# Varying a minibinder against a Clostridium head-tail connector protein

The target is a head-tail connector protein from Clostridium, or possibly one domain of it.

Target sequence: MAGTLFDRVKLALRIRNSAFDDDEVQPIIDACKMDLKLSNVNKAEDDDPLIQRAVILYAKGMFGYSEDSEKFMKAYEFQKASLSVSPDYNMKGGG

Starting binder sequence: QPSPMSLSAFSRRELRELIRAALFVARAYRRARARGDRDAVRRYQPFFSRLPPEVQRFLARFLR

Modelled complex:
Amino acid sequence: MAGTLFDRVKLALRIRNSAFDDDEVQPIIDACKMDLKLSNVNKAEDDDPLIQRAVILYAKGMFGYSEDSEKFMKAYEFQKASLSVSPDYNMKGGG
Amino acid sequence: QPSPMSLSAFSRRELRELIRAALFVARAYRRARARGDRDAVRRYQPFFSRLPPEVQRFLARFLR
């Protein structure tokens, strides 16, 4: 239970924005996974630590609103680029 | 900047998921624009530019 992707994203967003709407947590995860797929990151398992890190960075940068949003987006783009060239993640049918 | 992905790269189920995600981000974009949050608007643009061109055209009115 603790440490699920959903719970980690919810926590990350509530730290940044105490008024964050919990109903947006799953749509944010889904949007991130689609952004990953658009960059050929095809294997995006919820229990994969690198995927969890990527989703958390995306959530903070895209939806966390803070002065750090550009830092989080840069980290997300770097993580995504690294995954996109990794055979473990870019193989079709893996995700 | 990566090229837009082809529509044919998506199964029917994946296309449904893509459209749902795109509309979610489009709604967030519209809210950010309505409140004058130019930084958020700028951050959302790369997601839209990588969508298949057909999806981008479908969303164009939502992004005005």

Every structure and every effect on binding described here is a computer prediction, not a measurement.

## 1. L18→Y/L51→G

In the starting binder, L18 on helix 1 rests against target M34 and L38, while loop residue L51 grazes target L38. The variant ranks far lower than the start, which remains the running best.

No reliable binding arrangement emerges. Tyrosine may be too bulky for this hydrophobic contact, or glycine may loosen the binder's fold.

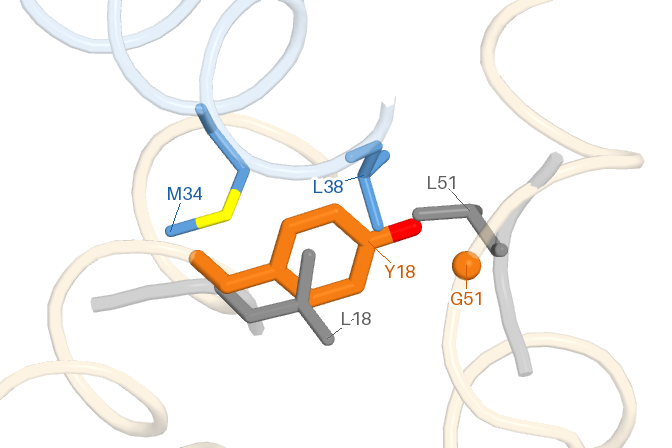
L18→Y/L51→G is shown near target M34 and L38, with old side chains gray, new ones orange and target residues blue. Dashes in these pictures mark polar contacts in a single prediction; the description keeps to bonds found in a majority of the models.

## 2. A40→K/Y44→M

Both replacements lie on binder helix 2. A40 has no consistent target contact, whereas Y44 lies against target M62 and F63 and hydrogen-bonds to the M62 backbone. This variant ranks far higher and becomes the running best, carrying both replacements forward.

Binder M44 still meets target M62, and K40 brushes target M62, F63 and G64. Elsewhere, binder R50 loses its salt bridge and backbone hydrogen bond to target D35. Flexible methionine may fit the hydrophobic patch more easily than tyrosine, while lysine reaches farther than alanine, but neither can be credited alone.

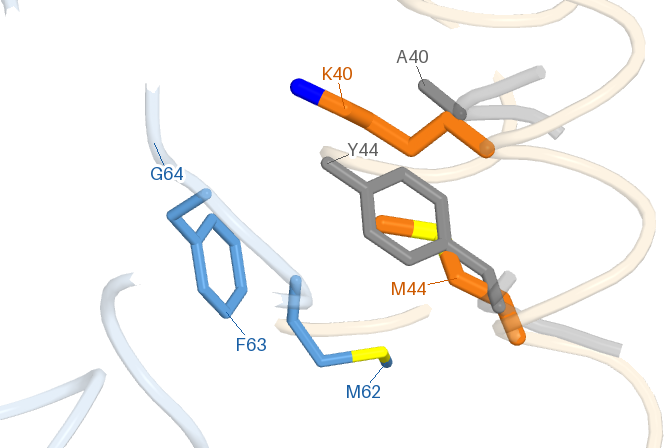
A40→K/Y44→M appears beside target M62, F63 and G64.

## 3. S3→P/K40→A

Binder S3 sits in a loop without a lasting target contact, and K40 lightly touches target M62, F63 and G64. The result ranks lower than the running best and is dropped.

P3 gains no partner. Binder A40 and R35 now touch target Y65, and binder R42 forms a salt bridge with target E70. Added contacts evidently do not guarantee improvement. The lysine is probably useful, although the proline could also contribute to the decline.

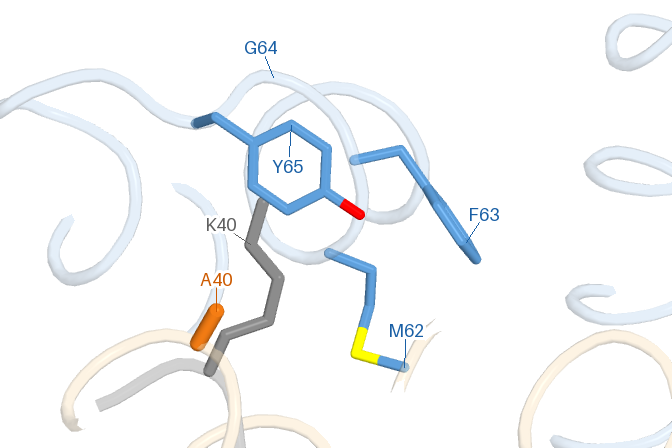
K40→A is drawn with target M62, F63, G64 and Y65.

## 4. F47→L/R50→Q

On binder helix 2, F47 presses against target D35 and L38, while R50 touches target L38 and lies near the similarly charged target K80. The pair ranks far lower, so neither replacement stays.

The binder cannot be placed with confidence. Glutamine should ease repulsion from target K80, but losing the broad aromatic ring, the long arginine or both apparently costs more.

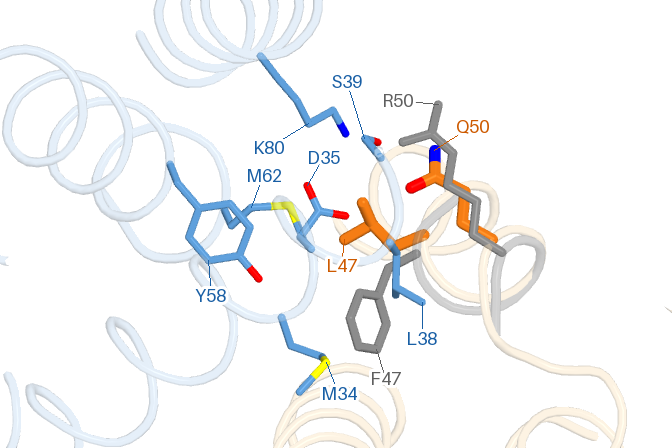
F47→L/R50→Q is laid onto the earlier pose, near target D35, L38 and K80.

## 5. R38→P/R61→P

Binder R38 on helix 2 and R61 on helix 3 make no regular contact with the target. The ranking is essentially unchanged, and the running best keeps its arginines.

Neither proline engages the target, though binder R35 now meets target Y65. Proline usually disrupts helices, so its tolerance here suggests that any distortion spares the binding surface.

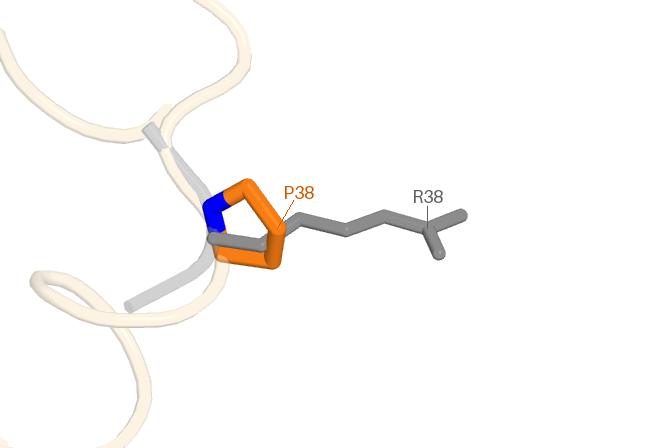
R38→P is shown with no target residue near enough to draw.

## 6. A21→G/F47→L

Binder A21 on helix 1 nestles against target A31 and M34, and F47 covers target D35 and L38. Shrinking both gives a variant that ranks far lower and is discarded.

Its position on the target is uncertain. Glycine removes a methyl group and tends to destabilize helices. F47→L has now appeared in two steep declines, which suggests that the ring matters without isolating its effect.

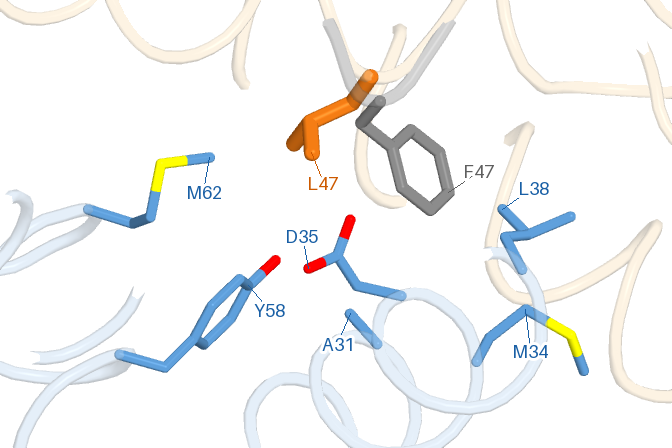
F47→L is superimposed on the earlier pose, with target M34, D35 and L38 nearby.

## 7. E14→R/F24→Y

On binder helix 1, E14 forms a salt bridge with target K37, and F24 lies across target E24, P27, I28 and F63. The running best stands, as this variant ranks far lower.

The prediction yields no dependable complex. Arginine would put a positive charge beside target K37, and tyrosine would add a hydroxyl to a largely hydrophobic site. Either could explain the loss.

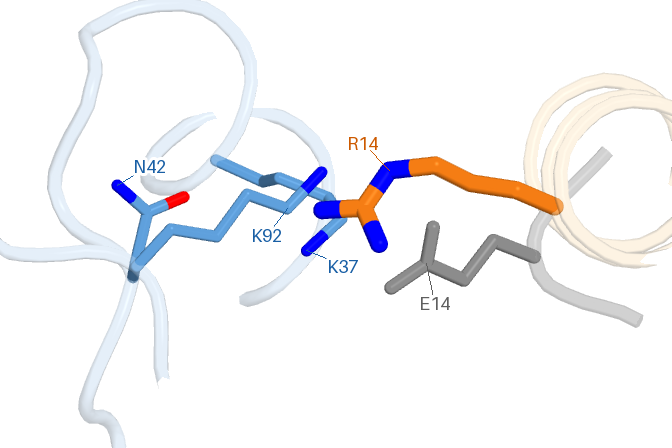
E14→R is overlaid on the earlier pose beside target K37, N42 and K92.

## 8. M5→V/R50→L

Binder loop residue M5 and helix 2 residue R50 both lean on target L38, with R50 also close to target K80. This combination ranks far lower and is set aside.

V5 and L50 both still touch target L38, and the like-charge pairing is gone, so the contacts do not explain the drop. Perhaps the shorter side chains cover that leucine less well.

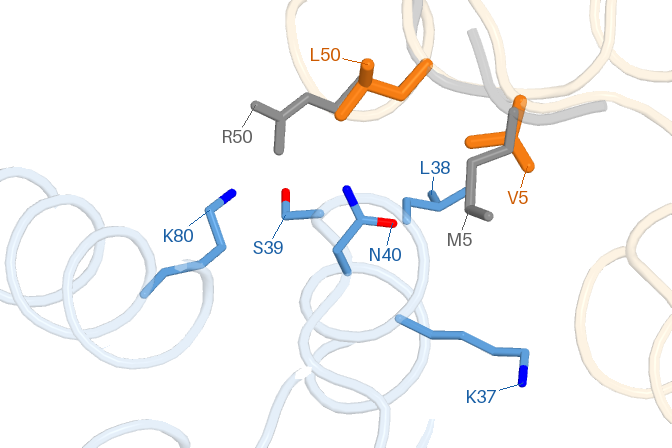
M5→V/R50→L is pictured with target residues including L38 and K80.

## 9. M5→Y/R31→I

Binder M5 contacts target L38, while R31 on helix 1 makes a salt bridge with target E24. Against the running best, the variant ranks far lower and is not kept.

Neither new residue holds a target contact. Binder M44 gains contact with target F63, and binder R42 and R50 form salt bridges with target E70 and D35, respectively. These gains seemingly fail to offset what is lost at the replaced positions.

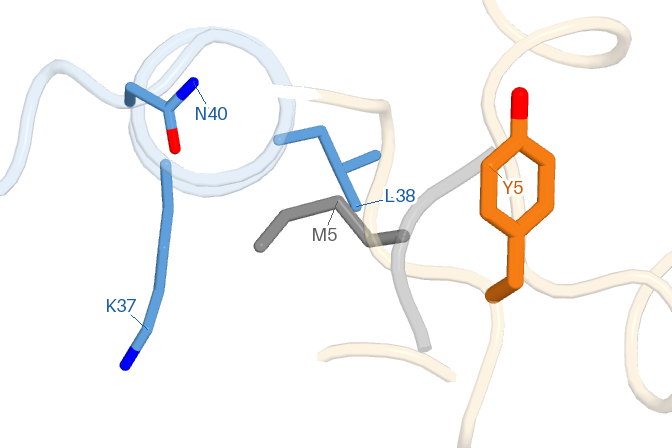
M5→Y is shown alongside target K37, L38 and N40.

## 10. E14→W/V25→E

Binder E14 pairs with target K37, and V25, farther along helix 1, just reaches target A31 and Y58. Together the replacements rank far lower, leaving the running best in place.

No trustworthy contacts can be read from the prediction. Tryptophan cannot make the salt bridge, and glutamate at position 25 may bury a charge without a partner, which is usually costly.

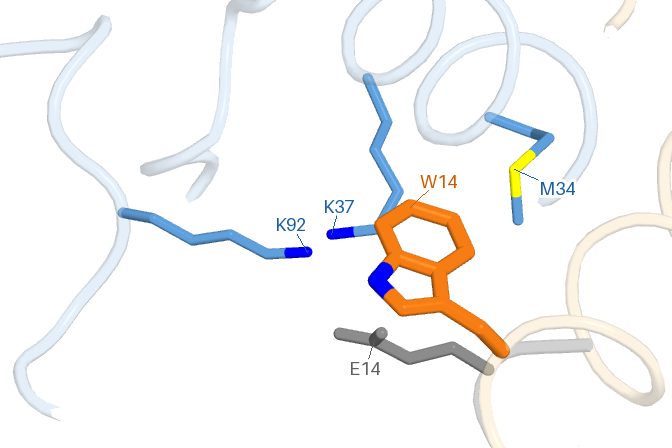
E14→W is mapped onto the earlier pose near target M34, K37 and K92.

## 11. E14→D/M44→L

Binder E14 bridges to target K37, and M44 sits against target M62. The variant ranks far lower, and both replacements are dropped.

It has no convincing placement on the target. Aspartate keeps the charge but is one carbon shorter, while leucine stays hydrophobic but is branched. Reach or shape therefore seems important at one or both sites.

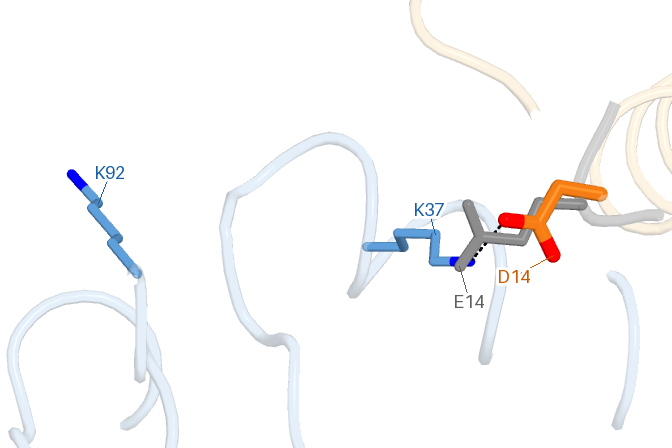
E14→D appears with target K37 and K92.

## 12. R43→D/F47→Y

On binder helix 2, R43 hydrogen-bonds to the backbone of target G61 and touches target S69 and M73. Binder F47 rests on target D35 and L38. This pairing ranks far lower and goes no further.

The modelled complex is unreliable. Aspartate could be repelled by nearby target E70, and the tyrosine hydroxyl could crowd the site that phenylalanine fills.

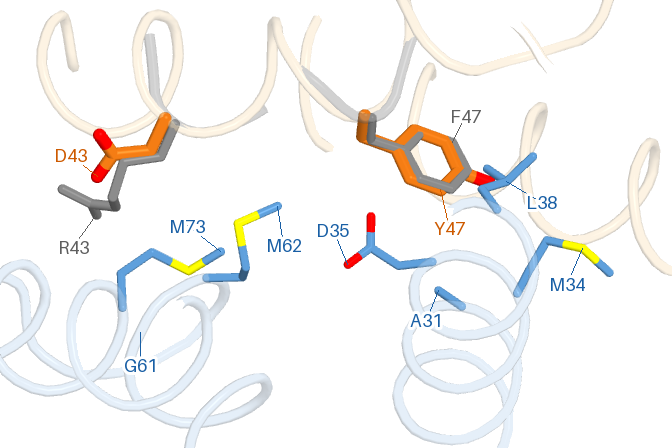
R43→D/F47→Y is placed on the earlier pose, near target D35, L38, G61 and M73.

## 13. M5→I/K40→F

Binder M5 lies against target L38, and K40 skims target M62, F63 and G64. With both replaced, the design ranks far lower, so the running best is retained.

No clear binding mode is predicted. Isoleucine may lack methionine's reach, and a rigid ring may not fit where lysine can bend toward water.

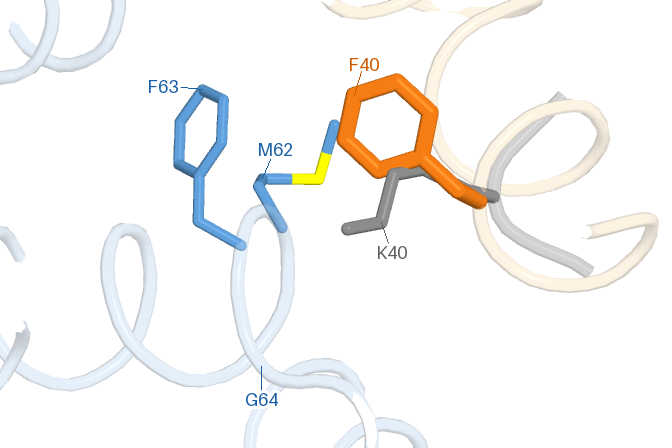
K40→F is drawn next to target M62, F63 and G64.

## 14. R12→E/A28→G

On binder helix 1, R12 has no stable target partner, while A28 touches target F63. The variant ranks lower and is not carried forward.

Neither E12 nor G28 keeps contact with the target. Losing alanine's methyl group plausibly costs both packing and helix stability, although the charge reversal at position 12 may also contribute.

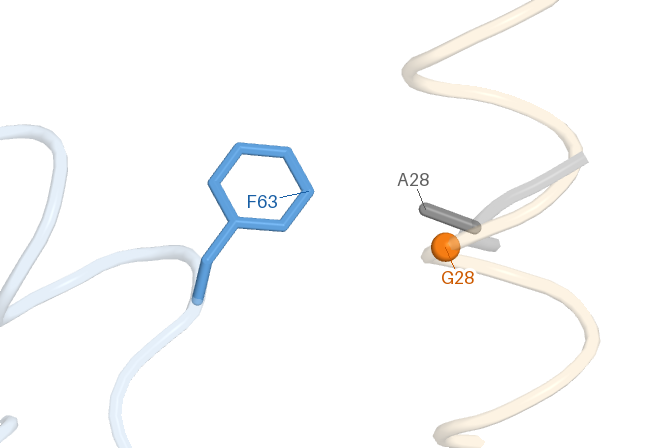
A28→G is shown with target F63.

## 15. F47→R/R50→Y

Binder F47 meets target D35 and L38, and R50 lies along target L38 near K80. Exchanging the aromatic and positive character of these positions ranks far lower, and the running best holds.

The binder finds no well-defined position. Arginine at 47 could in principle pair with target D35, but every replacement tried there accompanies a large drop, consistent with a preference for a nonpolar ring.

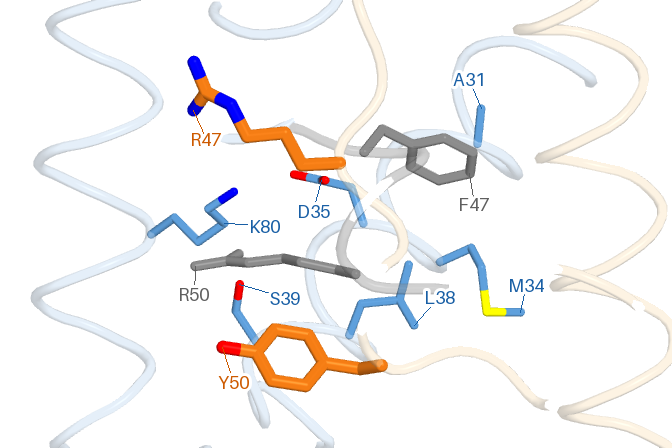
F47→R/R50→Y is overlaid on the earlier pose beside target D35, L38 and K80.

## 16. S3→P/R43→A

Binder S3 has no persistent target contact. Binder R43 touches target S69 and M73 and hydrogen-bonds to the backbone of target G61. The variant ranks higher, and both replacements enter the running best.

P3 remains unengaged, while A43 keeps only the contact with target M73. Binder K40 gains a hydrogen bond to target S69, and binder F24 loses contact with target E24. Removing the large arginine may make room for the lysine and relieve repulsion between them. Since S3→P also appears in a lower-ranking variant, R43→A is the likelier contributor, though it is not tested alone.

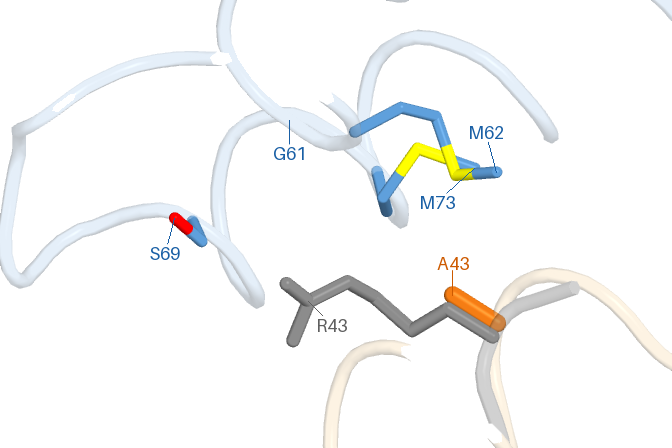
R43→A is pictured among target G61, M62, S69 and M73.

## 17. M44→V/R50→H

Binder M44 touches target M62. In the running best, R50 again forms a salt bridge with target D35, while lying against target L38 and near K80. The variant ranks far lower and is discarded.

Its interface cannot be modelled reliably. Valine is shorter than methionine and less suited to helices, and histidine lacks arginine's reach and dependable positive charge, so both contacts may suffer.

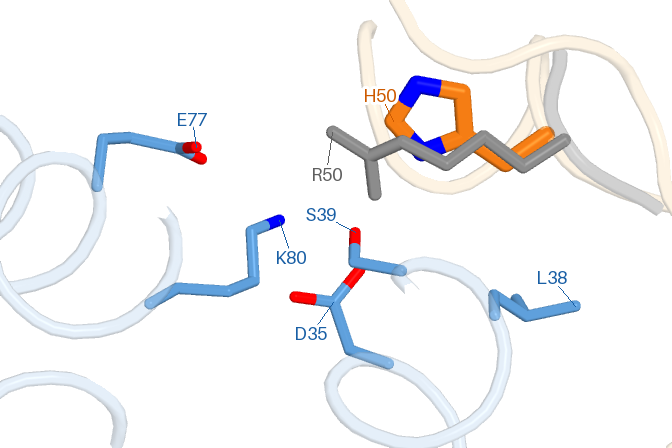
R50→H is shown with target residues including D35, L38 and K80.

## The resulting design and what the target favors

Variant 16 is the overall best. It carries S3→P/A40→K/R43→A/Y44→M, ranks far higher than the start and has a confidently predicted interface.

Final binder sequence: QPPPMSLSAFSRRELRELIRAALFVARAYRRARARGDRDKVRAMQPFFSRLPPEVQRFLARFLR

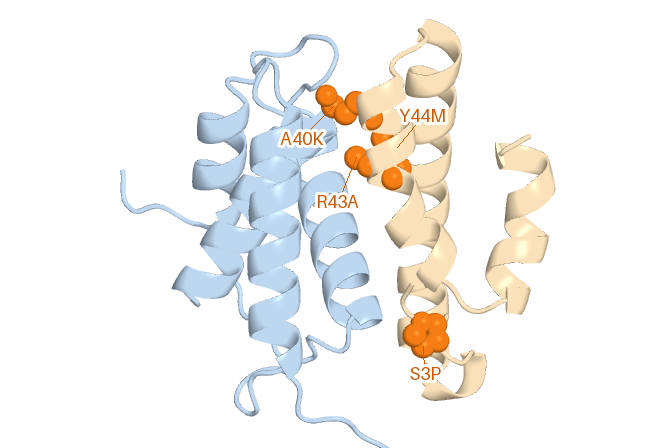
The whole final complex shows the target in pale blue, the binder in pale orange and side chains that differ from the start as orange spheres.

The predictions favor a hydrophobic binding face, though every variant changes two residues, so individual preferences remain inferences. Around target M34 and L38, they favor binder methionine at 5, leucine at 18 and phenylalanine at 47. Binder F24 spans target P27, I28, A31 and F63, and flexible M44 meets target M62. Small alanines at binder positions 21, 28 and 43 fit against target M34, F63 and M73, respectively.

Long charged side chains complete the modelled interface: binder E14 pairs with target K37, R50 pairs with target D35, and K40 hydrogen-bonds to target S69. Like charges remain close at binder D39 and target E70, and at binder R50 and target K80, yet every variant replacing R50 ranks far lower.

The predictions argue against glycine at the contacting alanines, extra bulk or polarity in the hydrophobic center, branched substitutes for the methionines, and shortening or reversing the salt-bridging side chains. Above all, they favor side chains whose length and shape fit each site, even over changes that add contacts.